The target is a DUF6265 domain-containing protein from Gemmatimonadota, and the sequence used here may be just one domain of it. The site is a surface of strands and adjoining loops that mixes hydrophobic, polar and charged side chains. The binder is a nanobody, numbered sequentially along its chain.

Target sequence: MRHGTSLSIAFAMVVLGAAATPRLADSPPDSPIAKLGWLAGCWERTAGNRIVEEQWTRPRGRTMLGMSRTVVGDSTITYETMRIYERGTSLVYAAAPSGQAPAEFVAEAPTDTLAVFSNLAHDFPQRVIYRKGRADSLFARVEGISRGVLRGSDFRMARVACVG

Starting nanobody: QVQLVESGGGLVQPGGRLRLSCAASGFYDDFFLMQWYRQSPGTERELVAAIFIDGGETDYGDSVKGRFTISRDNAKTTVYLEMNSLKPEDTATYYCSAKYFVATYWGRGTQVTVSS

Computed backbone of the complex, before any changes:
Amino acid sequence: MRHGTSLSIAFAMVVLGAAATPRLADSPPDSPIAKLGWLAGCWERTAGNRIVEEQWTRPRGRTMLGMSRTVVGDSTITYETMRIYERGTSLVYAAAPSGQAPAEFVAEAPTDTLAVFSNLAHDFPQRVIYRKGRADSLFARVEGISRGVLRGSDFRMARVACVG
Amino acid sequence: QVQLVESGGGLVQPGGRLRLSCAASGFYDDFFLMQWYRQSPGTERELVAAIFIDGGETDYGDSVKGRFTISRDNAKTTVYLEMNSLKPEDTATYYCSAKYFVATYWGRGTQVTVSS
Repeated sequence: MRHGTSLSIAFAMVVLGAAATPRLADSPPDSPIAKLGWLAGCWERTAGNRIVEEQWTRPRGRTMLGMSRTVVGDSTITYETMRIYERGTSLVYAAAPSGQAPAEFVAEAPTDTLAVFSNLAHDFPQRVIYRKGRADSLFARVEGISRGVLRGSDFRMARVACVG
Repeated sequence: QVQLVESGGGLVQPGGRLRLSCAASGFYDDFFLMQWYRQSPGTERELVAAIFIDGGETDYGDSVKGRFTISRDNAKTTVYLEMNSLKPEDTATYYCSAKYFVATYWGRGTQVTVSS
């Protein structure tokens, strides 16, 4: 004559599972630009007397602001400003080289390591690519089709402090 | 600022030769692509020749293939256009351009006139 009281405990545990439904506030919004946190910060590449730098704000207000600059010796020879912003579920990369009209490139599915921005109507480049690298590095690439062949240039930068 | 300066244009007879130069100030090895374009009054700008700086690969418009040659110096700061067997139809302002990231830079142009 041994009634298993263990069965009563199992029923009580099942009831608790429904009361703690995950709140939507515990998950961040599924925002495409939130995946680009790895791009934020300050980046540099140095070769001889040439410095290329690129900077990005962190994702806020569904937008990231950026700039790039090339310095040779004691002179800035070119610069551009950039924005990445949400357009529906896509991201738009808008680049405005100094003195030139902006060009826009669209990414459909960025990841936490890769963003591919495309504009097939642009003569060159048709793609602007950012990839998170090892050792806190950033790969930037521009590419396009020329005579049916994909051609591109890769550009590796290291993370640096944003204040000197 | 990026500056591109063309030179070497002029007046030449049909069948003649010219060499255009495009000097790129302040640039080193990172140019991806340099190009020559030409434009006659009332027409759209036409691609003449292109060179990918890192690999040296070249491309030409159909109307100049076999007659024109694009090349660059070892310092990668000057691009040339050798123009042979010139025809009156080659008369145009010739422009150099350079692509760097998403930017395109243009020179002011040099006039080539092929006439008797």

All structures and binding effects here are computed, not measured. Each design alters the running best, which at first is the starting nanobody.

## Positions 100 and 102

In the binder's CDR3, Y100 hydrogen-bonds to target T70 and rests on T70 and T78, while V102 touches target A95, P97, F105 and P125. Does changing Y to N at position 100 and V to M at position 102 disrupt association?

Yes, severely, by prediction. The model cannot place this nanobody with confidence, so there are no new contacts to interpret. Asparagine lacks tyrosine's reach and methionine needs more room than valine, and either could be responsible.

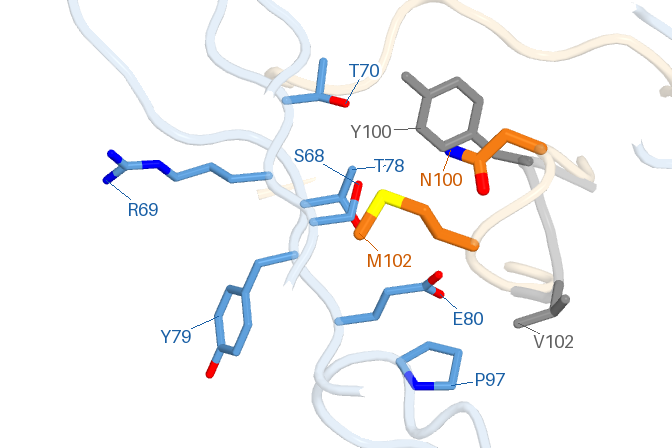
Y to N at position 100 and V to M at position 102, overlaid on the earlier pose near target T70, T78 and P97, with old side chains gray, new ones orange and target residues blue. Here and below, any dashes link polar atoms that lie close in one sampled model; some don't hold up in repeat predictions, and the text doesn't count them.

## Positions 57 and 101

Binder E57, in CDR2, forms a salt bridge with target R151, and binder F101 touches target V52 and F155. Are E to Y at position 57 and F to W at position 101 a good or bad idea?

A good one: predicted affinity rises, and this becomes the running best. Y57 lies against R151 without the salt bridge. W101 packs against target V128, Y130, A140, R141, V142 and F155 and hydrogen-bonds to E80 and Y93. The larger ring seems to fill a mostly hydrophobic pocket, though the tyrosine may contribute too.

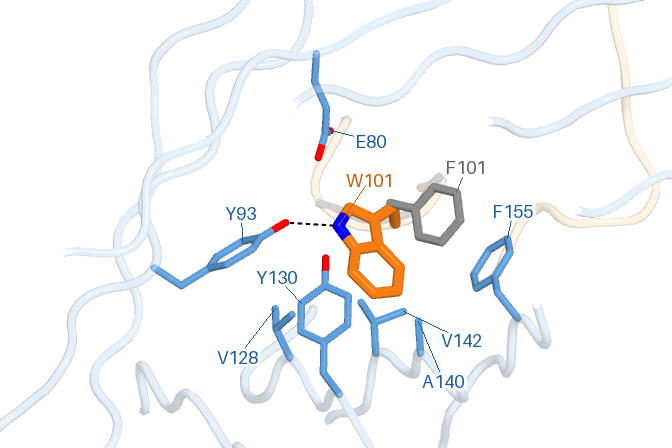
F to W at position 101, with target E80, Y93, V128, Y130, V142 and F155.

## Positions 27 and 30

In CDR1, binder F27 touches target I77, and binder D30 pairs with target R50. Would F to Y at position 27 and D to E at position 30 beat the running best?

Probably not; they are predicted to be about even, and neither change is kept. Y27 meets target T70, and the longer E30 pairs with both R45 and R50. Binder Y100 shifts its hydrogen bond from T70 to R45 and leaves T78, so gains and losses may cancel.

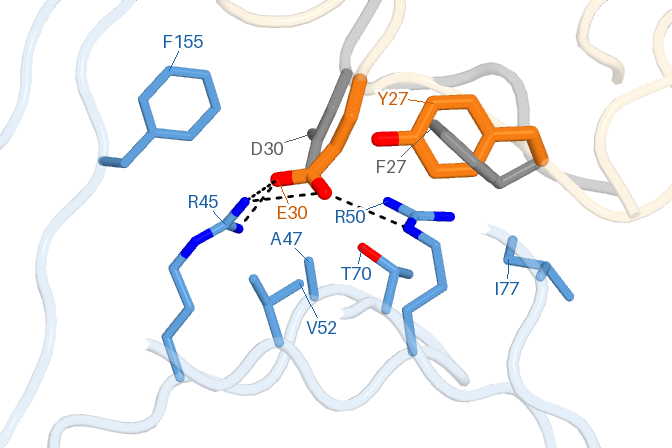
F to Y at position 27 and D to E at position 30, near target R45, R50, T70 and I77.

## Positions 57 and 101 again

Binder Y57 leans on target R151, and W101 occupies the pocket. Does changing Y to D at position 57 and W to F at position 101 disrupt association?

Yes, predicted binding weakens, and the running best stands. D57 restores a salt bridge to R151, but F101 touches only target V142 and F155 and cannot hydrogen-bond to Y93. The charge pair apparently does not make up for the lost aromatic packing.

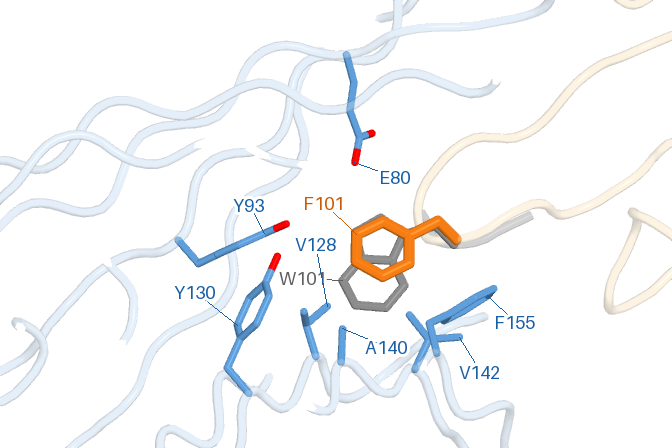
W to F at position 101, with target Y93, V128, Y130, V142 and F155.

## Positions 100 and 101

Binder Y100 hydrogen-bonds to target T70 and touches T78 and F155, next to W101 in its pocket. Are Y to L at position 100 and W to I at position 101 good or bad for binding?

Bad: predicted binding drops sharply, and both are discarded. L100 only grazes T70 and T78, while I101 reaches just V142 and F155. Being hydrophobic is probably not enough, since these side chains lack both the broad rings and their hydrogen-bonding groups.

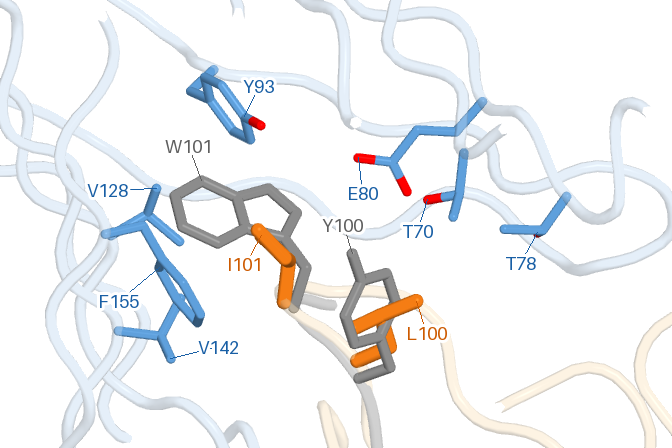
Y to L at position 100 and W to I at position 101, near target T70, T78, V142 and F155.

## Positions 59 and 100

Binder D59, in CDR2, forms a salt bridge with target R147, and Y100 hydrogen-bonds to target T70. Would D to G at position 59 and Y to F at position 100 outdo the running best?

Probably not; the design is predicted to fall far short and is dropped. G59 has almost no contact with R147. F100 still touches T78 but has no hydroxyl for T70, and binder F32 loses target F124. Either the missing side chain or the missing hydroxyl could explain the fall.

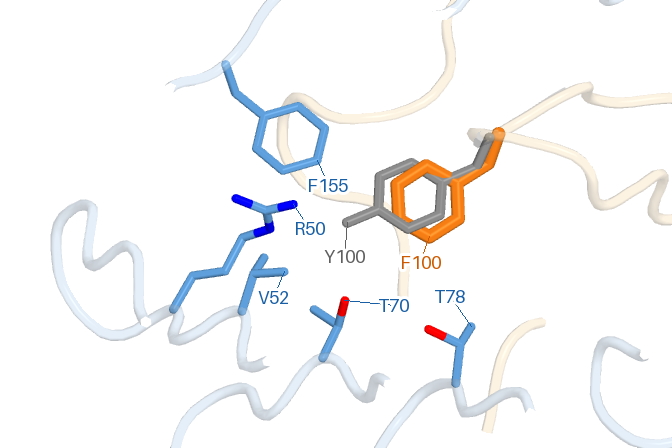
Y to F at position 100, with target T70, T78 and F155.

## Positions 26 and 59

Binder G26, in CDR1, just brushes target I77, while D59 pairs with target R147. Does changing G to P at position 26 and D to L at position 59 disrupt association?

No, predicted association is essentially unaffected, and the running best stays. P26 contacts target V72 and I77, and L59 packs against R147. Binder D30 and D54 gain salt bridges to target R45 and R151, respectively. The charge pair at 59 thus seems dispensable, at least when other contacts compensate.

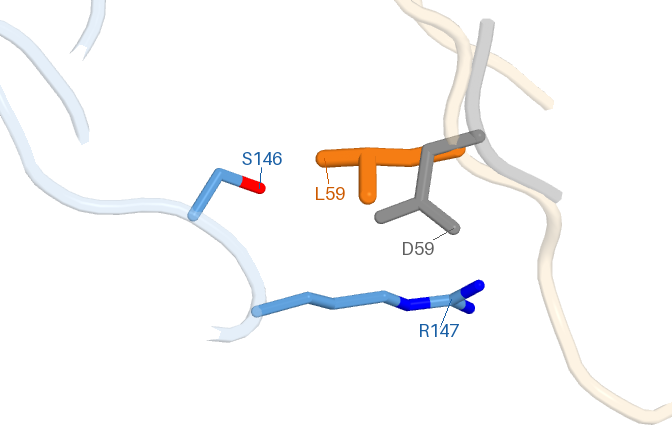
D to L at position 59, beside target S146 and R147.

## Positions 26 and 32

Binder G26 hardly meets target I77, and binder F32, also in CDR1, lies against target F124, R151, G152 and S153. What about G to M at position 26 and F to T at position 32: good idea or bad?

Good: predicted affinity rises, giving a new running best. M26 packs against I77, and binder V2 gains target T78. T32 gives up R151 but adds V142 and a hydrogen bond to S153. A small hydroxyl-bearing residue may fit this spot more closely, though the methionine could share the credit. W101 loses its bond to target E80, which therefore looks optional.

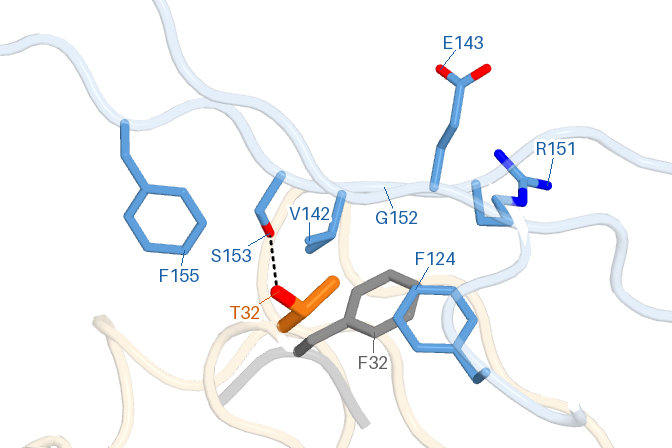
F to T at position 32, with target F124, V142, G152 and S153.

## Positions 102 and 105

Binder V102 sits against target P97, F105 and P125, and binder Y105 hydrogen-bonds to target T78. Would a design with V to R at position 102 and Y to I at position 105 beat the running best?

Probably not; its predicted binding is weaker, so it is set aside. R102 forms salt bridges with target E54 and E80 and hydrogen bonds with S68, Y93 and Y130, but abandons valine's hydrophobic patch. I105 makes no lasting contact, and binder V2 loses its hold on target I77 and T78. The new bonds may not repay these losses and the cost of burying a charge.

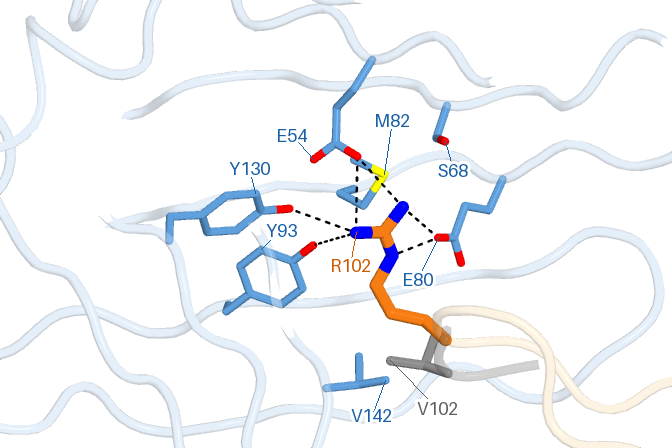
V to R at position 102, among target E54, S68, E80, Y93 and Y130.

## Positions 57 and 59

Binder Y57 rests on target R151, and D59 pairs with target R147. Does changing Y to L at position 57 and D to W at position 59 disrupt association?

Yes, the predicted loss is large, and neither is kept. Both new residues still touch their arginines, but the salt bridges to R147 from binder positions 59 and 62 vanish. Since leucine was tolerated at 59, tryptophan's bulk may matter more than the lost charge, and removing the ring at 57 may add to the cost.

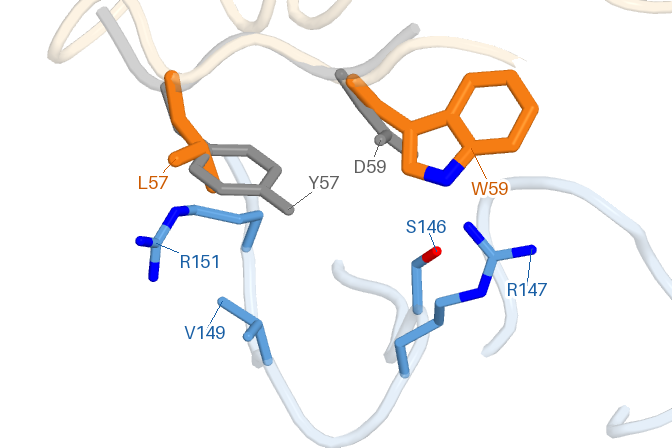
Y to L at position 57 and D to W at position 59, near target R147 and R151.

## Positions 27 and 57

Binder F27 now only skims target R50, while Y57 lies on target R151. Are F to V at position 27 and Y to H at position 57 a good or bad idea?

Neither, really: predicted binding holds steady, and the running best remains. V27 is just as peripheral. H57 keeps the packing against R151 and adds a hydrogen bond, suggesting that another polar ring can stand in for tyrosine.

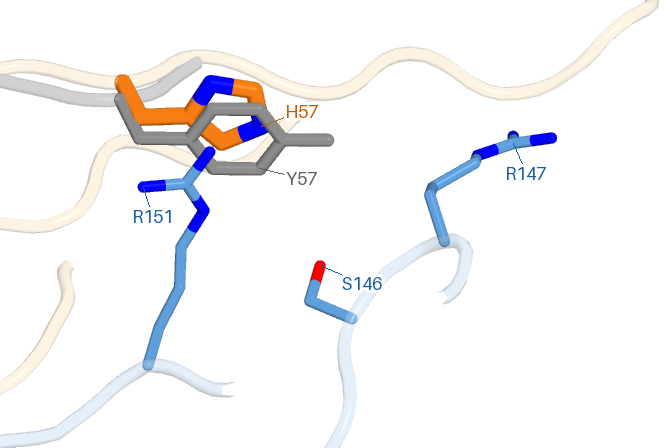
Y to H at position 57, with target S146, R147 and R151.

## Positions 59 and 101

Binder D59 pairs with target R147, and W101 fills the pocket, bonded to target Y93. Would D to W at position 59 and W to L at position 101 improve on the running best?

Probably not; the prediction is far weaker, and both are rejected. W59 touches R147 without a salt bridge, L101 retains only target F155, and binder V2 lets go of target I77 and T78. An underfilled pocket is a likely cause, although W59 has already appeared in another much weaker design.

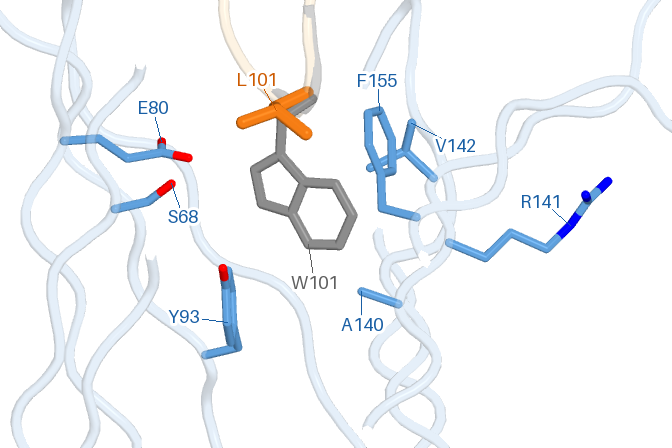
W to L at position 101, with target Y93, A140, V142 and F155.

## Positions 32 and 57

Binder T32 hydrogen-bonds to target S153 and touches F124, V142 and G152, while Y57 covers target R151. Does changing T to Y at position 32 and Y to A at position 57 disrupt association?

Yes, predicted association weakens, so the running best holds. Y32 loses G152 and the bond to S153, A57 scarcely reaches R151, and binder V2 again loses its contacts. This fits a preference for a small residue at 32 and a larger one at 57, without separating the two.

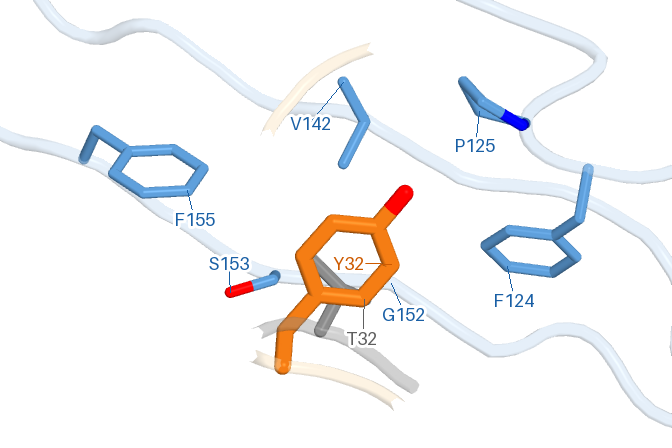
T to Y at position 32, with target F124, V142, G152 and S153.

## Positions 100 and 104

Binder Y100 engages target T70 and T78, and binder T104 makes a backbone hydrogen bond with target Q100. Are Y to R at position 100 and T to E at position 104 good or bad for binding?

Bad: predicted binding falls steeply, and both are dropped. No reliable bound arrangement emerges, so contacts cannot explain the result. Replacing Y100 is a recurring suspect, but the new charge at 104 could also matter.

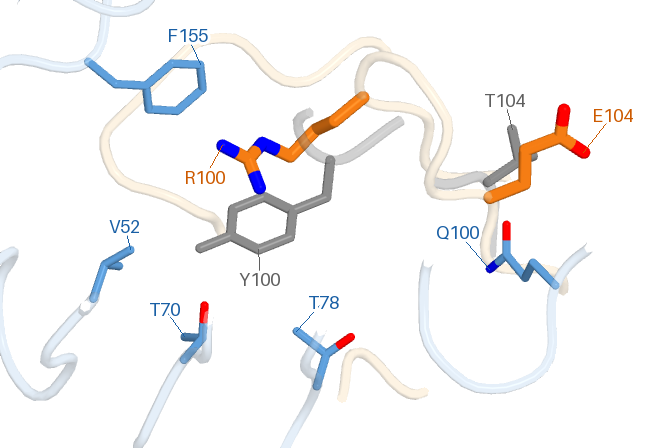
Y to R at position 100 and T to E at position 104, overlaid on the earlier pose near target T70, T78 and Q100.

## Positions 52 and 57

In CDR2, binder F52 touches target F124, S146 and R151, and Y57 also meets R151. Would F to L at position 52 and Y to F at position 57 beat the running best?

Probably not; the design is predicted to fall short and is not kept. Both residues still touch R151, but L52 loses F124 and S146, and binder T32 loses target V142. The ring at 52 probably spans a gap that leucine cannot, though the missing hydroxyl at 57 may also count.

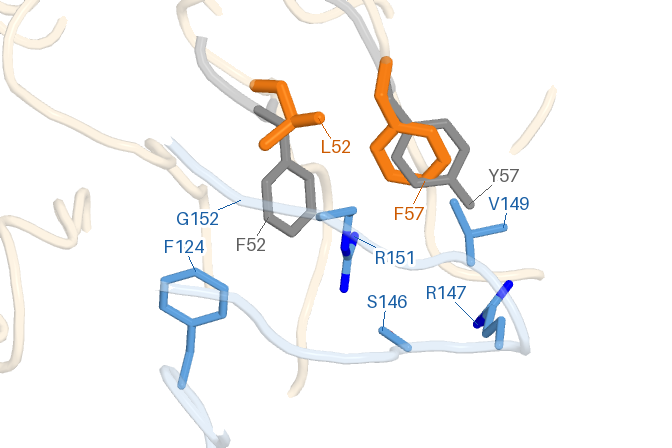
F to L at position 52 and Y to F at position 57, near target F124, S146 and R151.

## Positions 54 and 55

Also in CDR2, binder D54 lightly brushes target G152 and S153, and G55 has no consistent contact. Does changing D to E at position 54 and G to T at position 55 disrupt association?

No, association is predicted to strengthen, and this becomes the running best. Binder E54 packs against S153 and hydrogen-bonds to the backbone of target D154, despite their like charges. Its extra length plausibly makes this possible. T55 still has no stable contact, so any contribution is probably indirect.

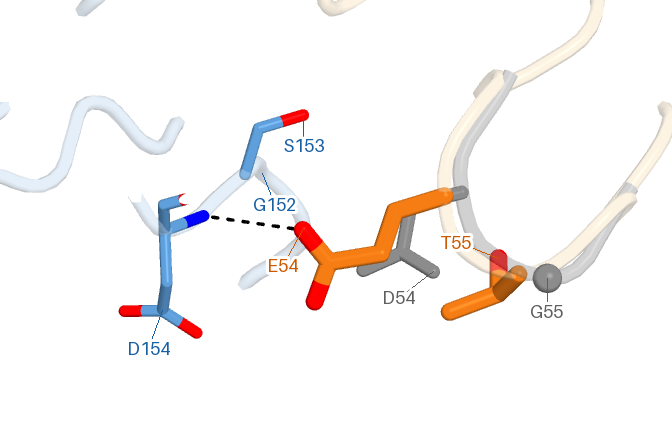
D to E at position 54 and G to T at position 55, near target G152, S153 and D154.

## What does this target want from a binder?

The design just described is the overall best. It carries M26, T32, E54, T55, Y57 and W101, and is predicted, with a confidently modelled interface, to bind far better than the start.

Its sequence: QVQLVESGGGLVQPGGRLRLSCAASMFYDDFTLMQWYRQSPGTERELVAAIFIETGYTDYGDSVKGRFTISRDNAKTTVYLEMNSLKPEDTATYYCSAKYWVATYWGRGTQVTVSS

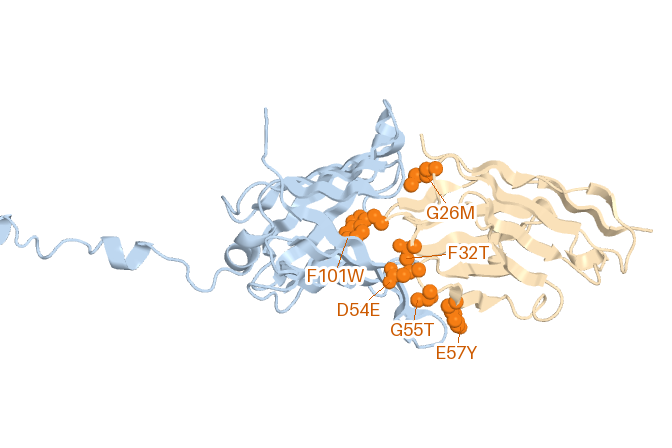
The whole final complex, with the target pale blue, the binder pale orange and side chains that differ from the start as orange spheres.

Changes always came in pairs, so preferences at single positions are inferences. The predictions favor an interface centered on CDR3, with tryptophan at 101 filling the pocket around target Y93, Y130, V142 and F155, and tyrosine at 100 against target T70 and T78. Binder V102 on its hydrophobic patch and Y105 at target T78 look worth keeping. Binder K99 pairs with target D123 from start to finish but is untested.

In CDR1, the predictions favor methionine at 26 against target I77, a small hydroxyl-bearing residue at 32 near target S153, and an acid at 30 facing target R45 and R50. Position 27 seems permissive. In CDR2, they favor phenylalanine at 52, glutamate at 54 alongside threonine at 55, and tyrosine or histidine at 57 against target R151. Aspartate suits 59, opposite target R147, with leucine tolerated.

They disfavor replacing Y100, shrinking W101, putting glycine or tryptophan at 59, and trading close packing for extra salt bridges.